How can a small protein cover a patch of hydrophobic side chains while also accommodating the arginines and exposed backbone around it? That is the problem posed by this site on a STAS/SEC14 domain-containing protein from Sphingomonas.

Target sequence: MYDIVFERESALLATRWHRIFTPAEVAGYARAVMRGFLEARFHPGYRLLMDMSACGPQPQDTLAAFATQFRSFPRASRIAVVTTPSPVARAQILRRMPQPYLRLFDTAAEARAWVLA

Starting minibinder, 93 residues: RRRRRREDEEQIRRIADKMRDSGLVDDEFREFLIRRASRNAPLFARLVREVRRRAPEEDRDSLLNRAIMWYVLERPRGDDEEFVERFLDYLDN

Predicted structure:
């Protein structure tokens, strides 16, 4: 469903979602991330990479759950989201995550280069 | 000021319980937060008041959670007033 990596050297939290996710999966993800912040000794100002390129548009209740839980995370300095070129998927992300330090990318390589700059 | 201390300690537990019950964190985090905040319960209570004063009503729980994560992740340096100044700078920026 998802992979989570805390790269301490670059202060990067990298997440990949392999498929459409459910509210229960969002809750599990949030708990894993919150635990990971403590174990990896991350601080606010970290870099966030979210690869959602394997996902299409998400159900509304799932996106609402994700946005709510994400608002509780420590503030990232940059957020890069990799998505398909689907206008619906892009619009969903931007509507729910309006942070001015968030950008969308077509590829993981572009996203990673920007988020680490 | 035994009443104030008891009230502050009860607030810590209520906040930690709410975070756990909402599914955001597990029991290990809850226990860590209680231990950490109880070392200086008046300071934690002060930080909570500052968040609630600043947060829009509809966002208070999420912004409090984010602020608590900052509190947990940041290493104290200097005295309480310096820590509060760093915290307020985070909230305002």
């Amino acid at each position: 469903m998802y992979d989570i990596v805390f790269e301490r050297e670059s202060a990067l939290l990298a997440t990949r979602w392999h498929r459409i996710f459910t509210p229960a999966e969002v809750a599990g993800y949030a708990r894993a991330v919150m635990r990971g912040f403590l174990e990896a000794r991350f601080h606010p100002g970290y870099r966030l990479l979210m690869d959602m390129s394997a996902c299409g548009p998400q159900p509304q209740d799932t996106l609402a759950a994700f946005a709510t839980q994400f608002r509780s995370f420590p503030r990232a300095s940059r957020i890069a989201v990799v998505t398909t070129p689907s206008p619906v998927a892009r619009a969903q992300i931007l509507r729910r995550m309006p942070q001015p330090y968030l950008r969308l990318f077509d590829t993981a390589a572009e996203a990673r280069a920007w988020v680490l700059a | 000021r035994r009443r104030r201390r008891r009230e502050d300690e009860e607030q810590i537990r209520r906040i930690a319980d709410k975070m756990r019950d909402s599914g955001l964190v597990d029991d290990e985090f809850r226990e860590f937060l209680i231990r950490r905040a109880s070392r200086n319960a008046p300071l934690f209570a002060r930080l909570v008041r500052e968040v609630r004063r600043r947060a829009p009503e509809e966002d208070r729980d999420s912004l409090l959670n984010r602020a608590i994560m900052w509190y947990v992740l940041e290493r104290p340096r200097g005295d309480d007033e310096e820590f509060v100044e760093r915290f307020l700078d985070y909230l305002d920026n």

Every structure and binding outcome described here is computed, not measured.

The target's M34, F37, L38, P44 and P74 form the patch, bordered by R31, R35, R71 and R75. Each variant makes substitutions in the parent sequence, meaning the best binder so far, and is compared with it.

## Variant 1: S62A

Problem: Binder S62, in helix 4, rests against target R71. What is the expected binding outcome of S62A?

Solution: Probably unchanged binding, so the parent sequence stays. Alanine keeps the contact with R71, suggesting that the serine hydroxyl adds little here.

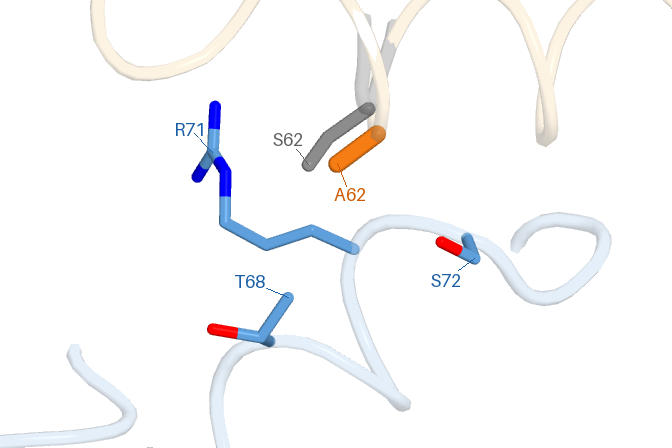
S62A beside target T68, R71 and S72, with the old side chain gray, the new one orange and target residues blue. Dashes in these pictures mark polar contacts in a single prediction; a bond that most other predictions lack is treated as absent in the text.

## Variant 2: M69W

Problem: Binder M69, in helix 4, nestles against target M34, F37 and P74. How would you summarise the binding consequence of M69W?

Solution: Greatly reduced predicted binding, and the substitution is dropped. No reliable bound arrangement emerges. The rigid indole is probably too bulky for a space that suits slender, flexible methionine.

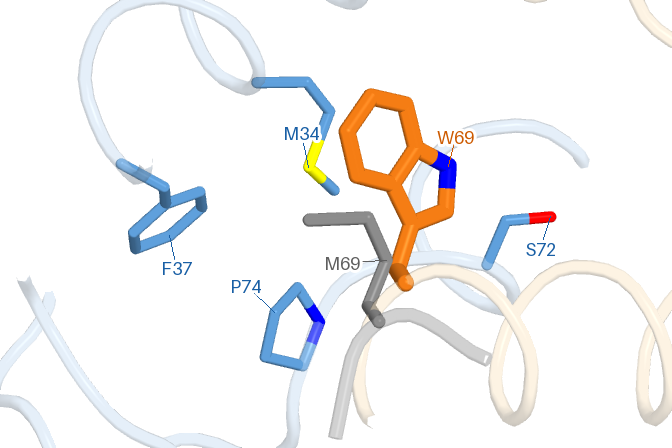
M69W among target M34, F37, S72 and P74.

## Variant 3: F29V and F32I

Problem: In binder helix 2, F29 lies against target L38, while F32 only grazes it. True or false: F29V with F32I changes binding very little?

Solution: False; predicted binding improves greatly, and this becomes the parent sequence. V29 meets target R35 and L38, and both I32 and binder L33 settle against L38. Binder L73 loses its contact with target P44, and binder E74 its hydrogen bond to target H43. Smaller branched side chains may let helix 2 fit more closely around L38, though neither substitution can be credited alone.

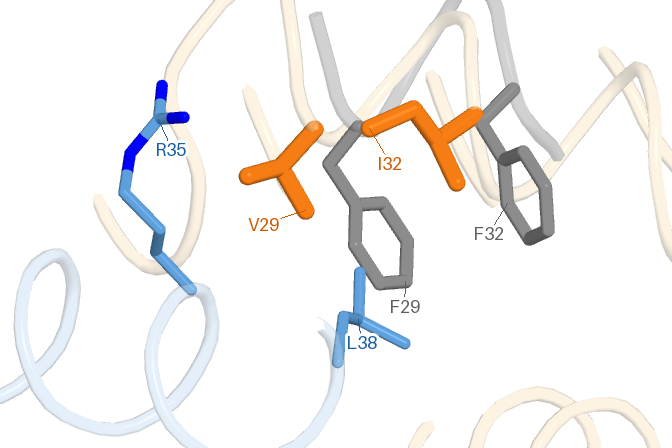
F29V and F32I beside target R35 and L38.

## Variant 4: D59E

Problem: Binder D59, in helix 4, pairs with target R71 in the starting design but has no consistent contact in the current parent. Should I prioritize D59E?

Solution: No particular reason; predicted binding is about the same, and D59 stays. Glutamate offers the same charge with a longer reach, yet finds no lasting partner either.

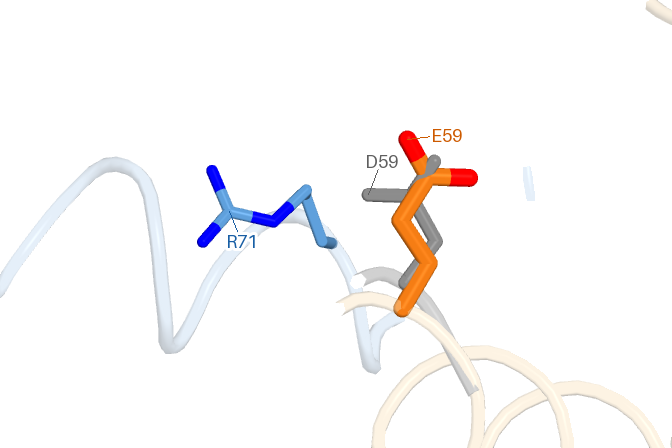
D59E near target R71.

## Variant 5: I12V, N65A and W70F

Problem: Binder I12, in helix 1, has no stable target contact. In helix 4, N65 touches and hydrogen-bonds to target S72, and W70 leans on target P44. In which direction, if any, do I12V, N65A and W70F move binding?

Solution: Upward: predicted binding improves, and all three are carried forward. A65 still touches S72 without the hydrogen bond, and binder F70 still meets P44. Binder L73 regains target P44, and E74 its hydrogen bond to target H43. Trimming helix 4 may help it seat, but the individual effects are unresolved.

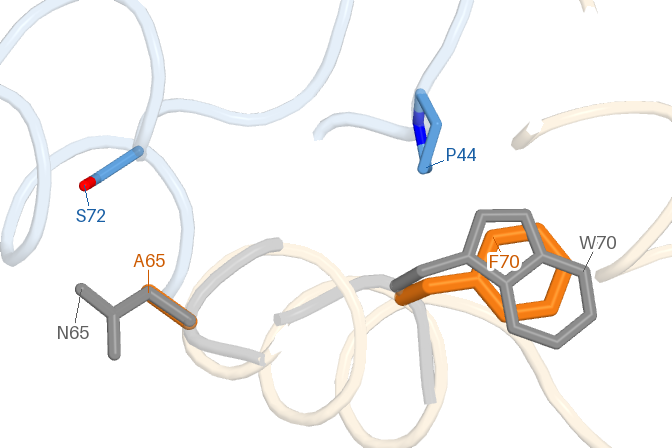
N65A and W70F with target P44 and S72.

## Variant 6: V25M, E28N and L33R

Problem: Binder loop residue V25 touches target M34. In helix 2, E28 forms a salt bridge with target R35, and L33 contacts target L38. Does combining V25M, E28N and L33R do anything to binding at all?

Solution: Yes, it is predicted to weaken it severely, so the parent sequence stands. The binder cannot be placed with confidence. Putting a charge beside L38, crowding M34 and removing the salt bridge could each contribute.

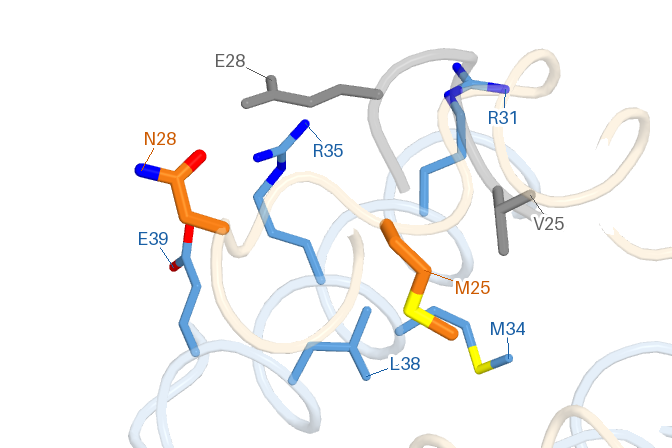
V25M and E28N overlaid on the parent's pose, near target R31, M34, R35 and L38.

## Variant 7: L73K

Problem: Binder L73, in helix 4, contacts target F37, L38, F42, P44 and P74, and its backbone hydrogen-bonds to target H43. What binding outcome is expected of L73K?

Solution: Probably much diminished binding, and leucine stays. No dependable complex is predicted. Lysine likely brings a charge into hydrophobic surroundings that cannot compensate for the water it must shed.

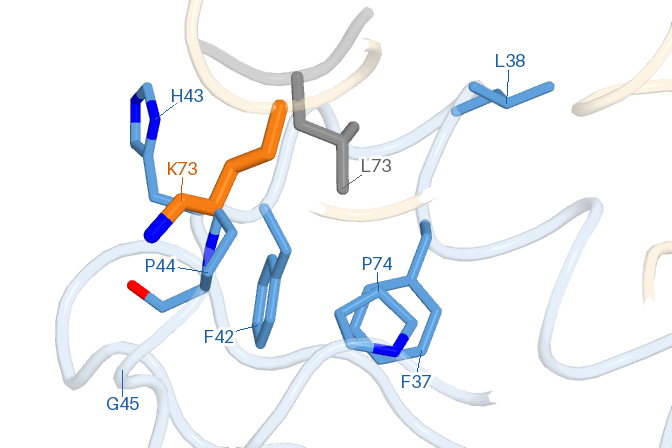
L73K overlaid on the parent's pose, among target F37, L38, F42, P44 and P74.

## Variant 8: E57P

Problem: Binder E57, in helix 4, makes no persistent contact with the target. In brief, what does E57P mean for binding?

Solution: Essentially unaltered predicted binding, and the parent sequence is kept. Proline makes no regular contact either. It often disrupts helices, but may be tolerated this early in one.

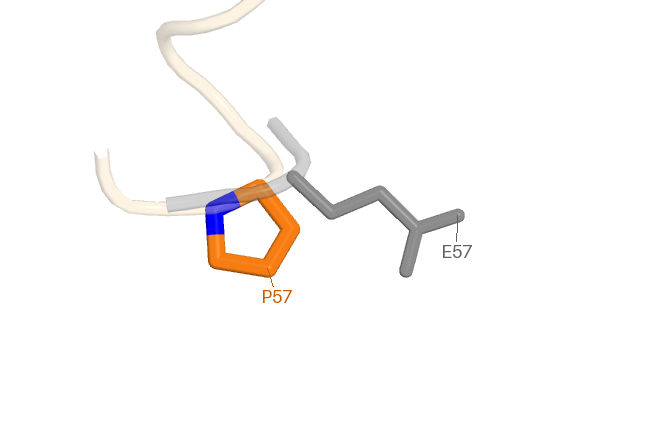
E57P, with no target residue close enough to draw.

## Variant 9: M69I and L73Y

Problem: Binder M69 and L73 both touch target F37, L38 and P74 from helix 4; M69 also reaches M34, and L73 reaches F42, H43 and P44. True or false: M69I with L73Y changes binding very little?

Solution: False; predicted binding deteriorates sharply, and neither is kept. The bound position becomes uncertain. Isoleucine branches near the backbone and tyrosine adds a large, polar-tipped ring, so either may fit the patch poorly.

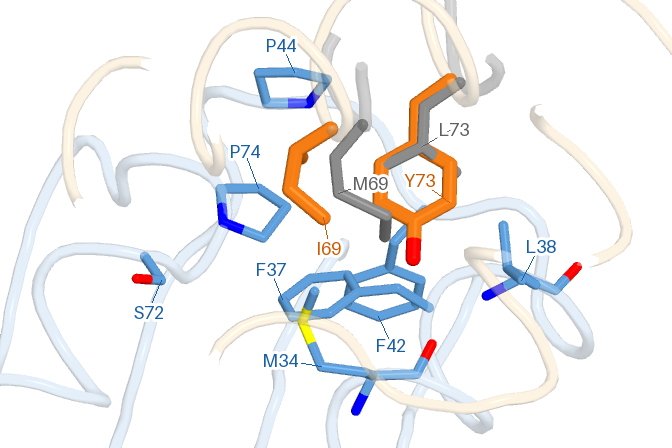
M69I and L73Y overlaid on the parent's pose, against target M34, F37, L38, P44 and P74.

## Variant 10: S22L, L73R and E74D

Problem: Binder S22, in helix 1, brushes target Q69, and L73 sits on the hydrophobic patch. Binder loop residue E74 hydrogen-bonds to target H43 and touches P44. Should I prioritize S22L, L73R and E74D together?

Solution: No, deprioritize them; predicted binding falls steeply, and the parent sequence remains. There is no trustworthy arrangement to inspect. A charge at binder position 73 is a plausible cause, as with L73K, though the other substitutions may contribute.

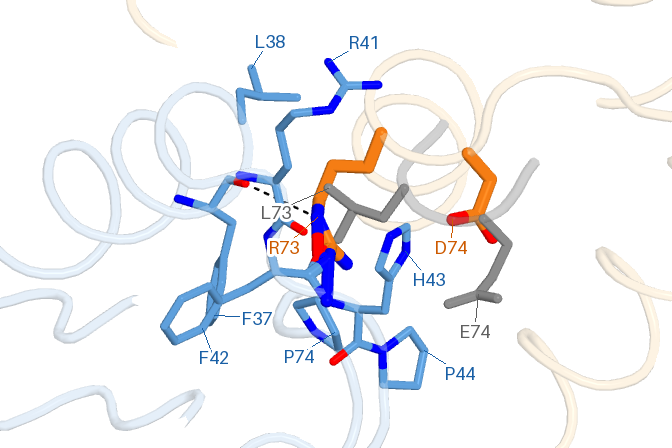
L73R and E74D near target F37, L38, H43 and P44.

## Variant 11: F70Y and R75G

Problem: Binder F70, in helix 4, rests on target P44, while the binder's own R75, in a loop, has no regular target partner. Which way, if any, does binding move with F70Y and R75G?

Solution: No directional change is predicted, and neither is adopted. Y70 keeps the P44 contact, and G75 gains none. Tryptophan, phenylalanine and tyrosine all reach this proline, suggesting room for different aromatic rings.

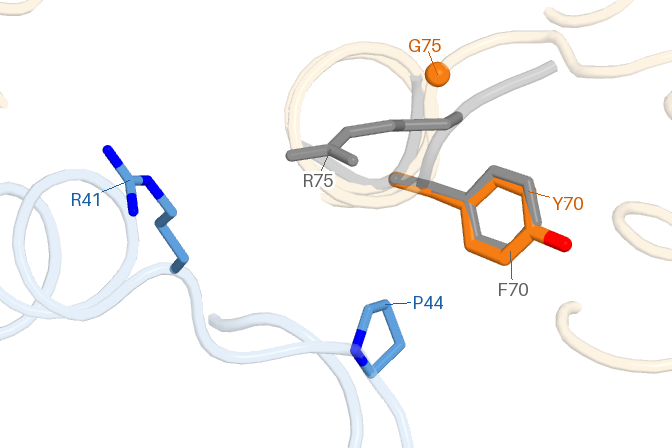
Binder F70Y and R75G with target R41 and P44.

## Variant 12: Y90Q

Problem: Binder Y90, in helix 5, lies against target P44 and R75 and hydrogen-bonds with the latter. Does Y90Q do anything to binding at all?

Solution: Yes, it is predicted to strengthen it, and Q90 joins the parent sequence. Glutamine leaves P44 but still touches target R75 and hydrogen-bonds to its backbone. Binder D59 now meets target R71, and binder R66 gains a backbone-to-backbone hydrogen bond with target S72. Meanwhile, binder L73 loses target F42 and P44, and E74 loses its bond to target H43. The slimmer side chain may let the binder settle toward R71 and S72.

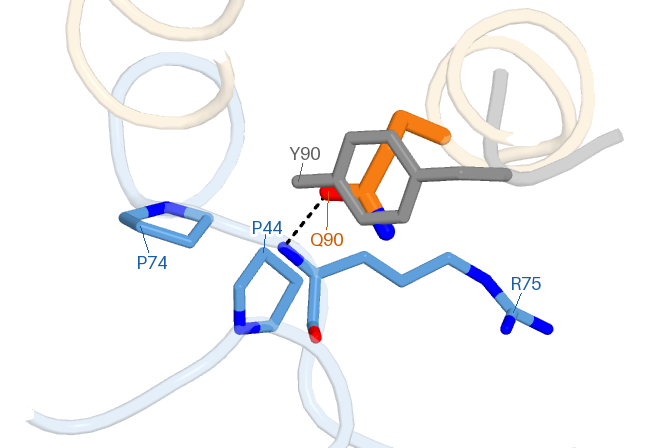
Y90Q beside target P44, P74 and R75.

## Variant 13: D26E, M69K and Q90R

Problem: Binder loop residue D26 forms a salt bridge with target R35, M69 contacts target M34, F37 and P74, and Q90 bonds to the backbone of target R75. What is the expected outcome of D26E, M69K and Q90R?

Solution: Probably much diminished binding, so none is kept. The binder shifts: E26 touches target R31 instead of R35, and K69 retains only M34. R90 hydrogen-bonds to the backbone of target F70 and F73, and binder D89 pairs with target R75, but binder G23 and L24 lose contacts. Lysine on the hydrophobic patch is a likely cause, though it is not tested alone.

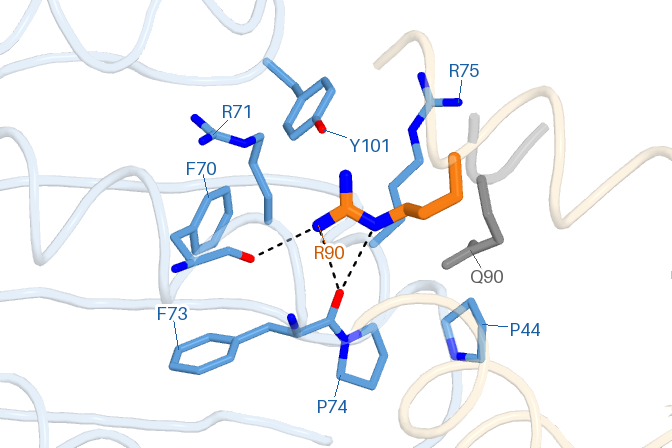
Q90R near target F70, R71, F73 and R75.

## Variant 14: E28K and N93M

Problem: Binder E28, in helix 2, pairs with target R35, and the backbone of the binder's terminal N93 hydrogen-bonds to target Y101. How would you sum up the effect of E28K with N93M?

Solution: Roughly unaltered predicted binding, and the parent sequence stays. K28 puts a positive charge near R35, and M93 has no lasting contact. These apparent losses do not explain the neutral result.

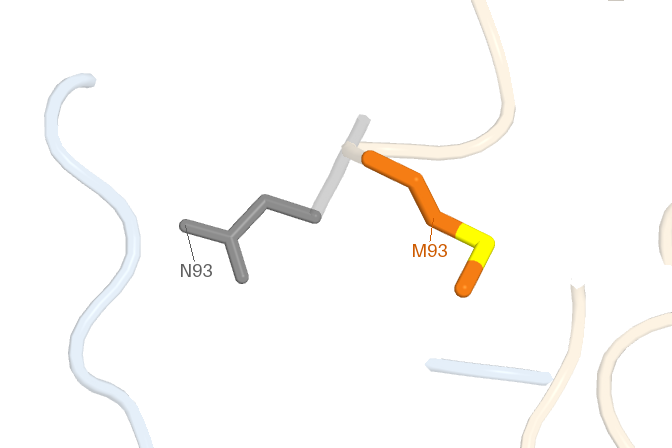
N93M, with the old binder overlaid on the new pose and no target residue close enough to draw.

## Variant 15: V25L and E74M

Problem: In the binder's loops, V25 touches target M34 and E74 touches target P44. True or false: V25L with E74M changes binding very little?

Solution: False; predicted binding deteriorates greatly, and both are dropped. M74 lies against target H43 and P44, but L25 only skims target R31 and M34. Binder D26 and E28 gain contacts, while L24 loses target M34 and S72, and V29 loses target R35. Leucine may displace its loop, though a role for E74M cannot be excluded.

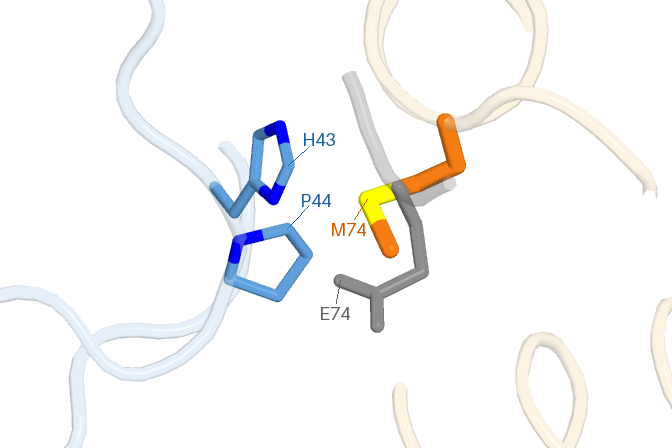
E74M beside target H43 and P44.

## Variant 16: R66Q and M69N

Problem: In binder helix 4, R66 hydrogen-bonds along the target backbone from F70 to F73, and M69 contacts target M34, F37 and P74. Should I prioritize R66Q with M69N?

Solution: No; predicted binding falls, and the parent sequence is retained. Of those backbone bonds, Q66 keeps only the one to R71. N69 bonds to the backbone of target S72 but loses F37, and binder Q90 loses its bond to target R75. Both shorter side chains plausibly give up more than the new contacts repay.

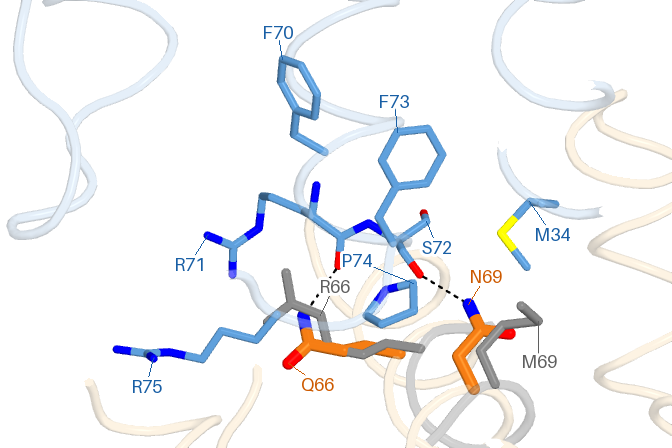
R66Q and M69N with target M34, F70, R71, S72, F73 and P74.

## What this target wants

The best design is variant 12, which carries I12V, F29V, F32I, N65A, W70F and Y90Q. Its interface is modelled with confidence, and it is predicted to bind far better than the start.

Final sequence: RRRRRREDEEQVRRIADKMRDSGLVDDEVREILIRRASRNAPLFARLVREVRRRAPEEDRDSLLARAIMFYVLERPRGDDEEFVERFLDQLDN

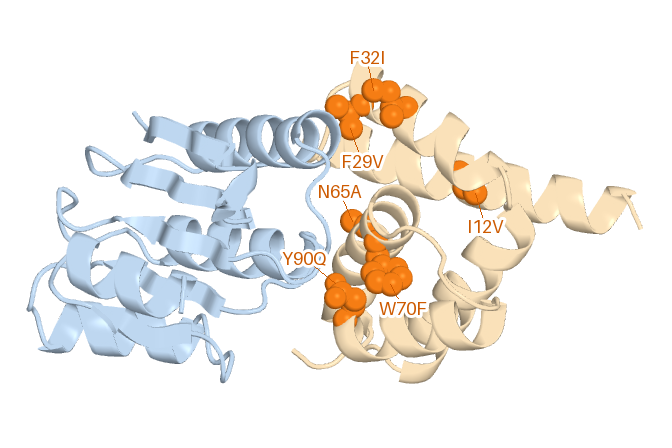
The final complex, with the target pale blue, the binder pale orange and side chains that differ from the start as orange spheres.

The predictions favor a hydrophobic centre of binder M69 and L73, covering target M34, F37, L38 and P74. Beside it, they favor aliphatic V29, I32 and L33 around target L38, with binder L24 and V25 against target M34. Small A65 and aromatic F70 on the binder belong to a favorable combination, though their separate contributions are unknown.

At the polar border, the favored design offers hydrogen bonds to the target backbone from binder R66 and Q90, with glutamine preferred to tyrosine at position 90. Acidic binder D26, E28 and D59 pair with target arginines, although the E28 salt bridge appears dispensable. The substitutions tried at binder positions 57, 59, 62, 75 and 93 make little predicted difference.

Above all, the predictions argue against tryptophan at binder position 69 and lysine at 73. Combined variants also counsel caution with other charged, polar or differently shaped residues at those two positions, with larger side chains at 25, and with a charge at 33.